Scientist: The target is a PIN domain-containing protein from the Asgard group, possibly just one domain of it. Its sequence: MLIIIDSSMLMLPAEKKINLSYEFERLLPISFKVVVPEAVLDELKSLIKNGKPSIKQKANLAFQLSRKYQSLESKTRIEVDLEIERLAIEHEAIVATNDSELRLRLRRKGISVIAMYGKNKLELFGDLT

The starting design is an 84-residue minibinder: QNEEAIAALQQMFMFLYENAEDDDDDEDDYQALVNLIYELMQAVQSGDRSGARRAFRQLRRYAPDSAEFEALLQRFEPLLDRMQ

This is the structural model for those sequences.
Amino acid sequence: MLIIIDSSMLMLPAEKKINLSYEFERLLPISFKVVVPEAVLDELKSLIKNGKPSIKQKANLAFQLSRKYQSLESKTRIEVDLEIERLAIEHEAIVATNDSELRLRLRRKGISVIAMYGKNKLELFGDLT
Amino acid sequence: QNEEAIAALQQMFMFLYENAEDDDDDEDDYQALVNLIYELMQAVQSGDRSGARRAFRQLRRYAPDSAEFEALLQRFEPLLDRMQ
Repeated sequence: MLIIIDSSMLMLPAEKKINLSYEFERLLPISFKVVVPEAVLDELKSLIKNGKPSIKQKANLAFQLSRKYQSLESKTRIEVDLEIERLAIEHEAIVATNDSELRLRLRRKGISVIAMYGKNKLELFGDLT
Repeated sequence: QNEEAIAALQQMFMFLYENAEDDDDDEDDYQALVNLIYELMQAVQSGDRSGARRAFRQLRRYAPDSAEFEALLQRFEPLLDRMQ
């Protein structure tokens, strides 16, 4: 099982006391691997270079955290949300995101999503199959 | 240099992240430390020596009781003294 993680999810530990690995293990009774699309890595680099001070530092810490995970080849580096959707369909993957608009779009397509729900906890929206 | 100082601060964050548990009792301490790491990163990148010194004093005050974290503080401190 692949978990595709986006920028918003990677930035959560810079905002809240949350360990993403612990939460993924708590939520998923099966073996999984977290992967970071190259498009997401490029988005973080752009935020580090061009972001406002508060976003720049969160993106910096998120990028450092992303080094724990294997990268996933991206066909495009533009329209990151569409690339995440394409990769999720291609790999039959779950998407971990804290972006509510992306979550809603993915859920309409039957893609399961891990997102924040409640105080410093993640929740699975949808099924593992 | 500034790159080495930023790297030490990133390692402090990674220590806090790796030791974060699903436990509400110390959430305020986590947030305070991460916010101080932000302030230090900004001060280092902007050359704000007095801001960096203030934030570092606060960081040391709230620091977890850990030999590993203390080693990161000791590595960072001389880099702060050499800020440009």

What is the site like?

Colleague: Every structure and outcome here is a computed prediction, untested by experiment. The target offers a nonpolar patch of P13, A14, L61 and L65, bordered by polar N19, Q57, N60 and Q64 and by lysines including K16, K17 and K68. The binder covers it with helices 1 and 2 and the acidic loop between them.

Scientist: The first step is M14->L in binder helix 1, where methionine rests against target Q64, L65 and K68. Tell me if it compromises binding.

Colleague: No, predicted binding is intact, and the starting design remains the incumbent, our best so far. Leucine only grazes those residues, and binder D26 loses its salt bridge to target K17. A snug fit here seems unnecessary.

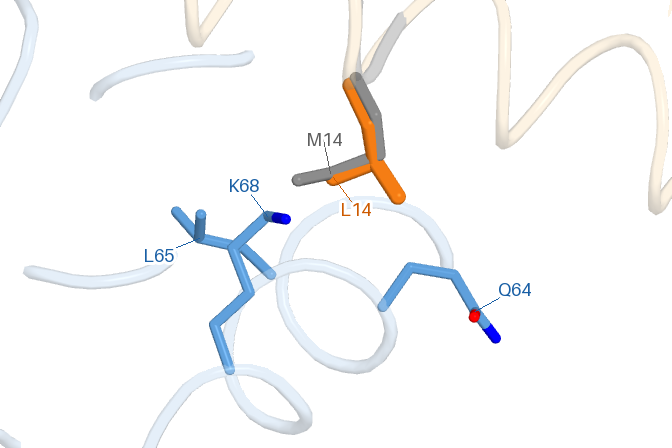
M14->L beside target Q64, L65 and K68, with the old side chain gray, the new one orange and target residues blue. In every panel, a dashed line is a polar contact in that particular model; the text follows the consensus of the predictions, so the two can differ.

Scientist: Next come F13->Y and Q45->V. Binder F13, in helix 1, lies against target P13, A14 and L61; Q45, in helix 2, hydrogen-bonds to target Q57. Before I order this pair, does it hurt binding?

Colleague: Yes, predicted binding suffers. Tyrosine keeps those neighbors and adds a hydrogen bond to the target's A14 backbone, while valine hardly reaches Q57. Burying a hydroxyl or losing glutamine's bond could be responsible.

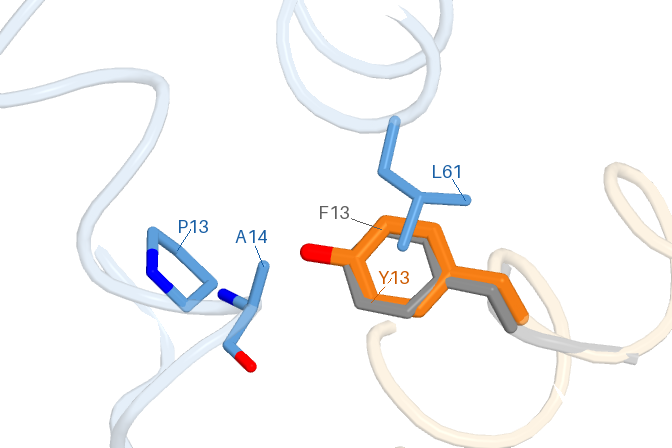
F13->Y beside target P13, A14 and L61.

Scientist: Now Y30->E and M41->L, in helix 2. The tyrosine hydrogen-bonds to the target's P13 backbone and leans on its K16 and K17; the methionine meets target Q57, N60 and L61. How should this variant rank against the incumbent?

Colleague: Far below it, with no reliable bound arrangement predicted. Glutamate may be a poor substitute for a ring lying along lysine chains, but the leucine could also contribute.

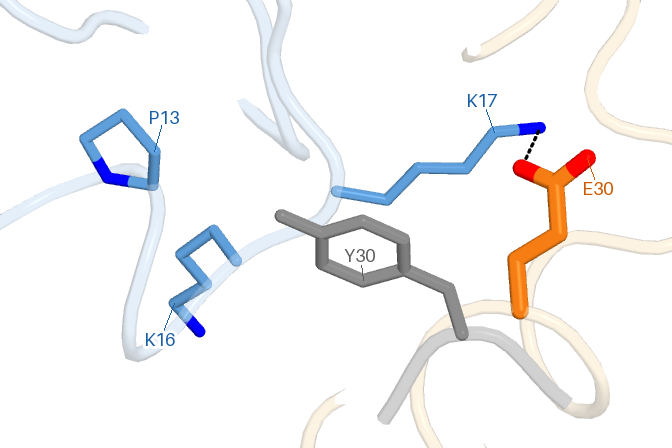
Y30->E beside target P13, K16 and K17.

Scientist: F13->N alone replaces the ring touching target P13, A14 and L61. Does it make a weaker binder?

Colleague: Yes, far weaker in the prediction, and its placement becomes too uncertain to read contacts. A small polar amide probably cannot cover this nonpolar patch as phenylalanine does.

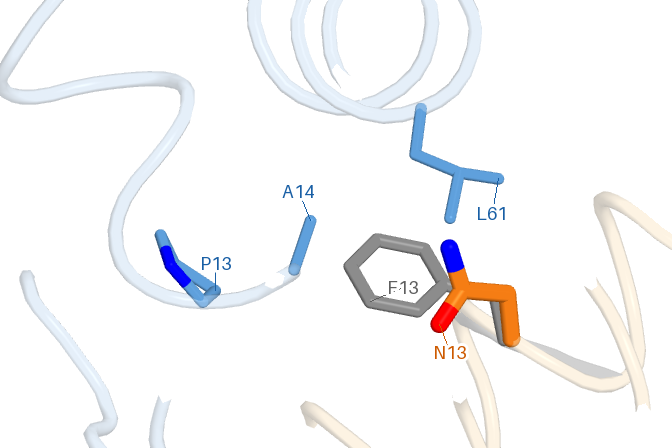
F13->N laid onto the earlier design's pose, beside target P13, A14 and L61.

Scientist: M41->F changes the side chain nestled against target Q57, N60 and L61. Tell me if that compromises binding.

Colleague: Yes, modelled binding is compromised. Phenylalanine retains only Q57, and binder V34 loses touch with target A14. The rigid ring probably cannot follow this surface as flexible methionine can.

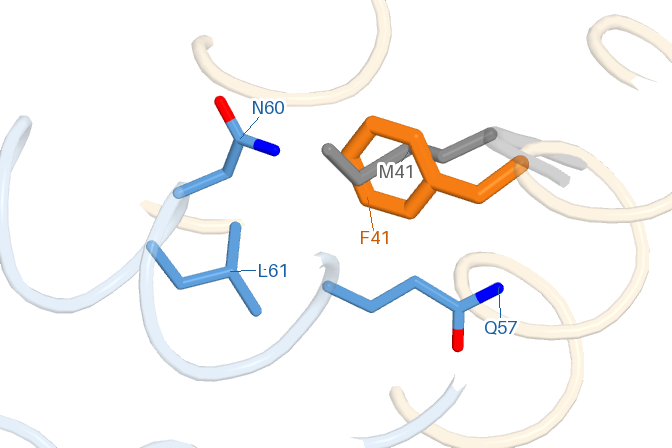
M41->F beside target Q57, N60 and L61.

Scientist: Binder Q31, in helix 2, hydrogen-bonds to the target's E15 backbone. Before Q31->E goes on the order sheet, does it hurt?

Colleague: No, it is actually predicted to help, and this becomes the incumbent. Glutamate gives up the bond and just brushes target E15, K16 and K17. Its negative charge may suit the nearby lysines, though it forms no salt bridge.

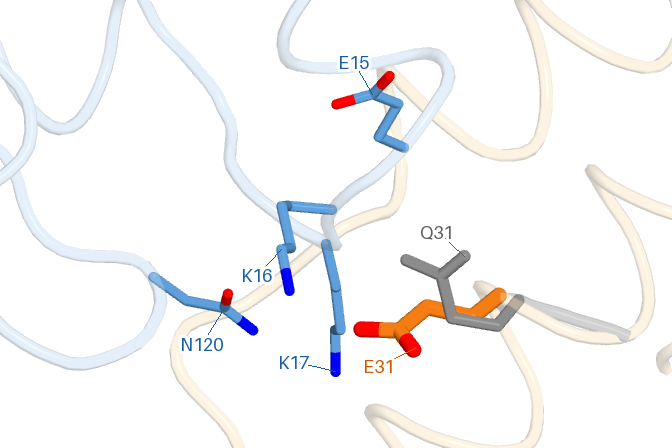
Q31->E beside target E15, K16, K17 and N120.

Scientist: In the binder's loop, E21 makes a backbone hydrogen bond to target K17. Where does E21->I rank against the new incumbent?

Colleague: Above it in predicted binding, so I21 is carried forward with E31. Isoleucine settles against target N19 and Y22. That added packing plausibly outweighs the loss of binder D22's salt bridge to target K121 and binder E27's hydrogen bond to target N120.

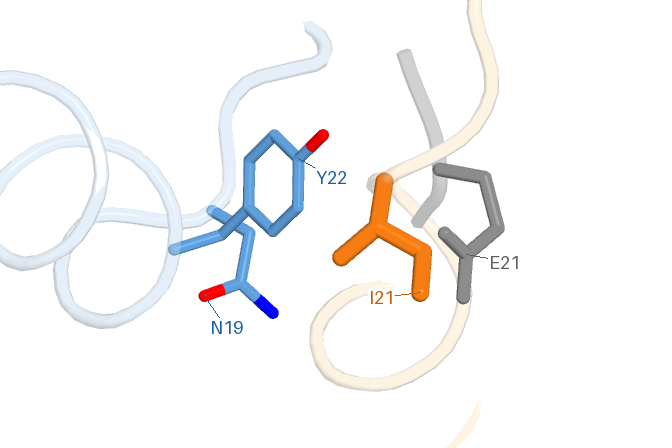
E21->I beside target N19 and Y22.

Scientist: This step pairs Q10->Y with D26->G. Q10, in helix 1, hydrogen-bonds to target N60 and touches Q64; binder loop residue D26 lies along target K17 in a salt bridge. Is the binder weaker?

Colleague: Yes, it is predicted to be weaker. Tyrosine still bonds to target N60 and contacts L61 and Q64, but glycine holds nothing steadily. Binder F13 also loses target A14, and binder M41 loses target Q57 and N60. The ring may displace its neighbors, or glycine may cost the loop its grip.

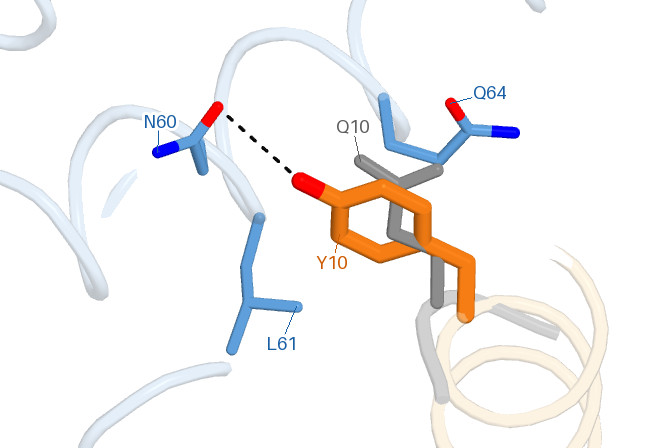
Q10->Y beside target N60, L61 and Q64.

Scientist: Q74->R and P78->R alter helix 4 residues with no lasting target contact. Tell me if they compromise binding.

Colleague: No, computed binding is intact, and the incumbent stays. Neither arginine engages the target, which probably explains it. A backbone hydrogen bond appears between binder A20 and target N19, without evident benefit.

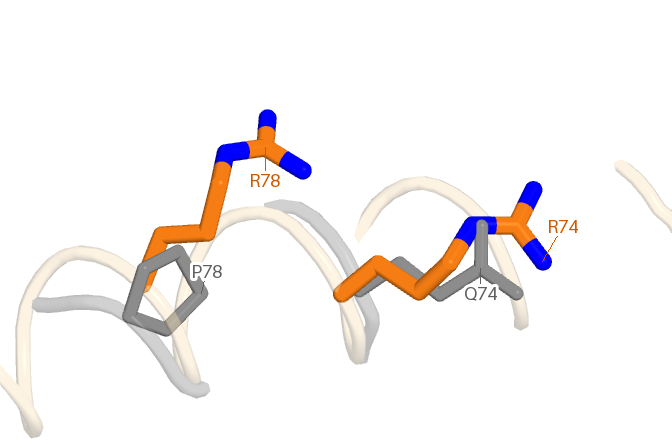
Q74->R and P78->R, with no target residue close enough to draw.

Scientist: Q10->I replaces the glutamine that bonds to target N60 and touches Q64. Before I order it, does it hurt?

Colleague: Yes, predicted binding suffers. Isoleucine keeps Q64 but cannot make the hydrogen bond. Binder M41 also loses target N60, although binder F13 gains target L65. In this design, letting go of N60 appears costly.

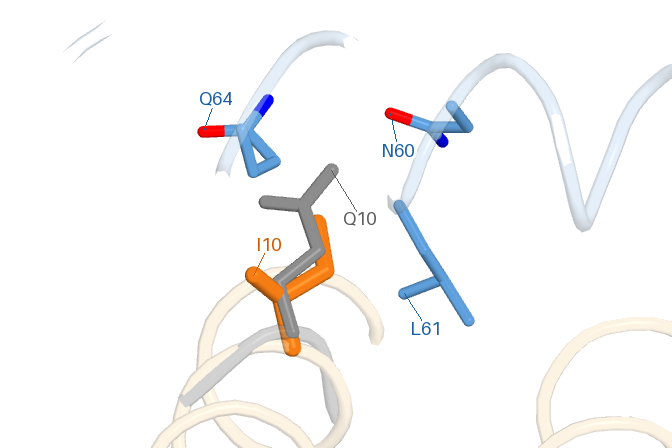
Q10->I beside target N60, L61 and Q64.

Scientist: D65->N and M83->L affect binder loop positions without steady target contacts. How does that variant rank?

Colleague: Level with the incumbent in the prediction, so neither is kept. The new side chains also stay clear of the target, presumably leaving the interface undisturbed.

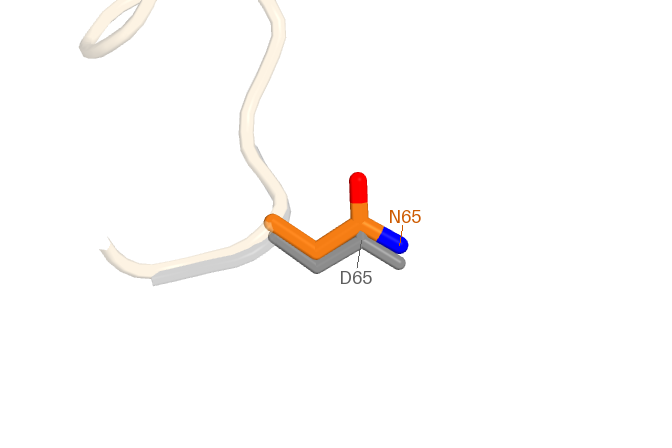
D65->N, with no target residue close enough to draw.

Scientist: Now Y38->V with Q42->T, in helix 2. The tyrosine hydrogen-bonds to the target's A14 backbone and presses against its A14, Q57, K58 and L61; the glutamine bonds to target Q57. Do these substitutions weaken the binder?

Colleague: No, it is predicted to be far stronger, and both enter the incumbent. Valine contacts only target Q57, while threonine skims P53 and Q57. These sparser contacts don't explain the gain. Smaller side chains might let the helix seat more comfortably, but neither substitution can be credited alone.

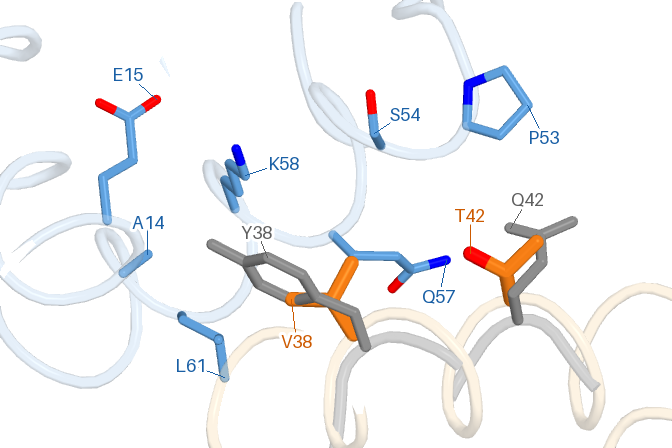
Y38->V and Q42->T beside target residues including A14, P53, Q57, K58 and L61.

Scientist: L33, also in helix 2, has no persistent target contact. Tell me if L33->M compromises binding.

Colleague: No, expected binding is intact, and the incumbent stands. Methionine doesn't engage the target either, so the swap seems peripheral, though binder M14 picks up target K68.

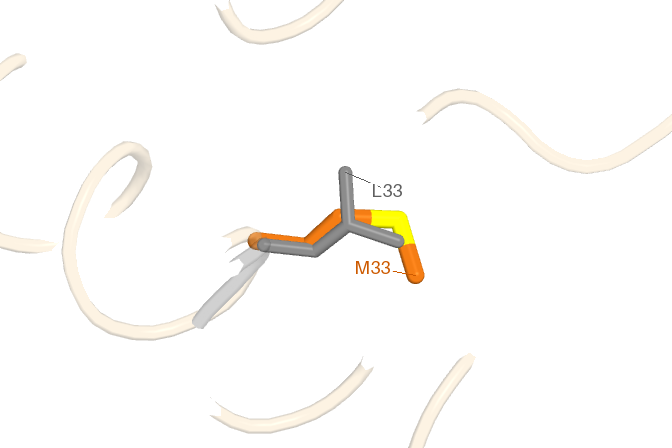
L33->M, with no target residue close enough to draw.

Scientist: E18, in helix 1, forms a salt bridge with target K68. Before I list E18->D for ordering, does it hurt?

Colleague: No, it is predicted to be essentially neutral, and E18 stays. Aspartate preserves the bridge, and binder M14 again meets that lysine. The flexible lysine can probably accommodate either acid's length.

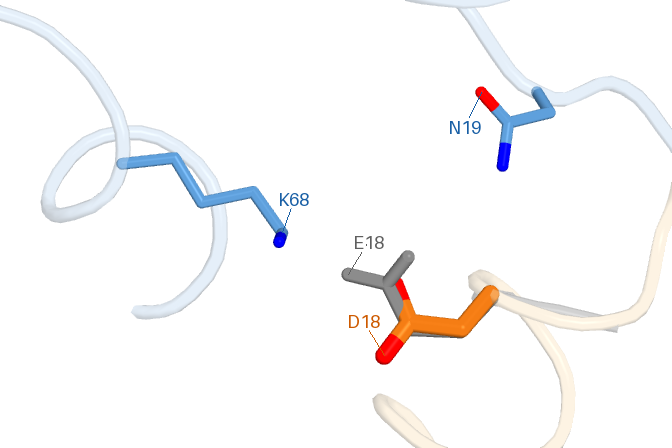
E18->D beside target N19 and K68.

Scientist: Here Q10->I comes with A43->D. The glutamine still bonds to target N60 and touches Q64; A43, in helix 2, has no stable target contact. How does the pair rank?

Colleague: Level with the incumbent in modelled binding, and it isn't adopted. Isoleucine again keeps only Q64, and aspartate makes no steady contact. This time binder M41 doesn't lose target N60, which may soften the cost. Either the changed background or A43->D could account for the difference.

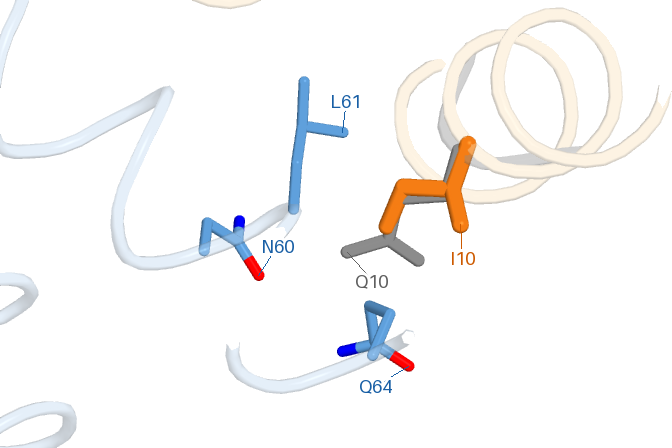
Q10->I beside target N60, L61 and Q64.

Scientist: Does M83->L alone, near the binder's end and off the interface, make it weaker?

Colleague: No, predicted binding is unchanged, as is the incumbent. Leucine remains out of contact, the likely reason, although binder M14 gains target K68.

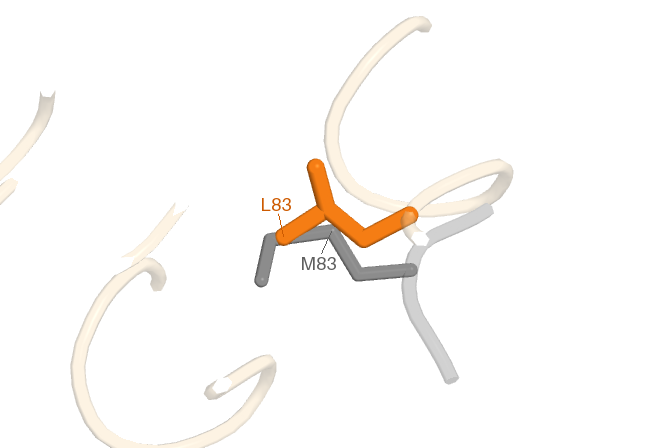
M83->L, with no target residue close enough to draw.

Scientist: Consider V38->L with Q45->T in helix 2. The valine touches target Q57, and the glutamine hydrogen-bonds to it. Tell me if this step compromises binding.

Colleague: No, computed binding is intact, and the incumbent holds. Leucine reaches target Q57, K58 and L61, threonine preserves the hydrogen bond, and binder M14 meets target K68. Broader contact from position 38 apparently adds little, at least in this pairing.

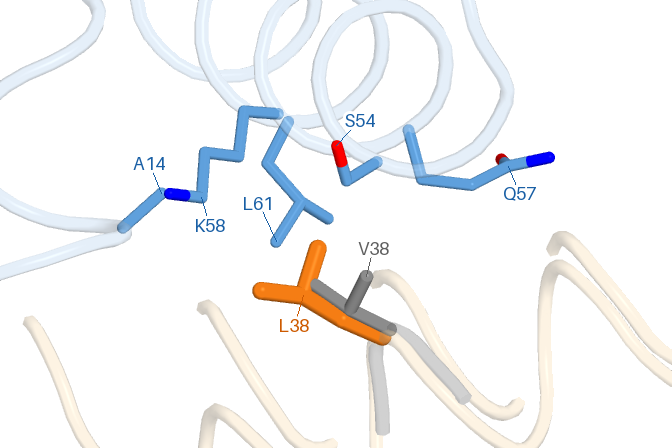
V38->L beside target A14, S54, Q57, K58 and L61.

Scientist: Which design is best overall?

Colleague: The one carrying E21->I, Q31->E, Y38->V and Q42->T. It is predicted to bind far better than the start, with a confidently modelled interface: QNEEAIAALQQMFMFLYENAIDDDDDEDDYEALVNLIVELMTAVQSGDRSGARRAFRQLRRYAPDSAEFEALLQRFEPLLDRMQ

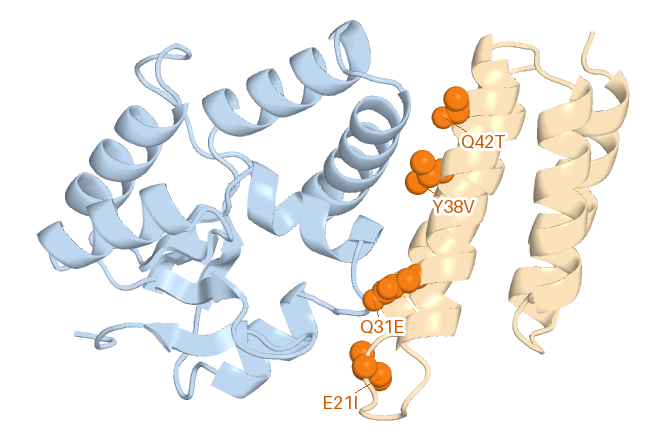
The final complex, with the target pale blue, the binder pale orange and side chains that differ from the start as orange spheres.

Scientist: So what does this target want from a binder?

Colleague: The predictions favor a nonpolar center, with binder F13 against target P13, L61 and L65, and flexible M41 along target Q57, N60 and L61. Binder Y17 and Y30 add packing and hydrogen bonds to the target's backbone, though Y17 is never varied and Y30 only in a pair.

Around that center, they favor acids facing the target's lysines, at binder positions 18 and 31 and in the loop, with hydrophobic I21 against target N19 and Y22. Helix 2 does best with compact V38 and T42 together, and the best design keeps hydrogen bonds from binder Q10 to target N60 and from binder Q45 to target Q57, though the former is sometimes dispensable.

They argue against a small polar residue at binder position 13 or a rigid ring at 41 and, less certainly, against removing Y30 or D26. Substitutions away from the interface make little difference, and more contacts alone do not promise better predicted binding.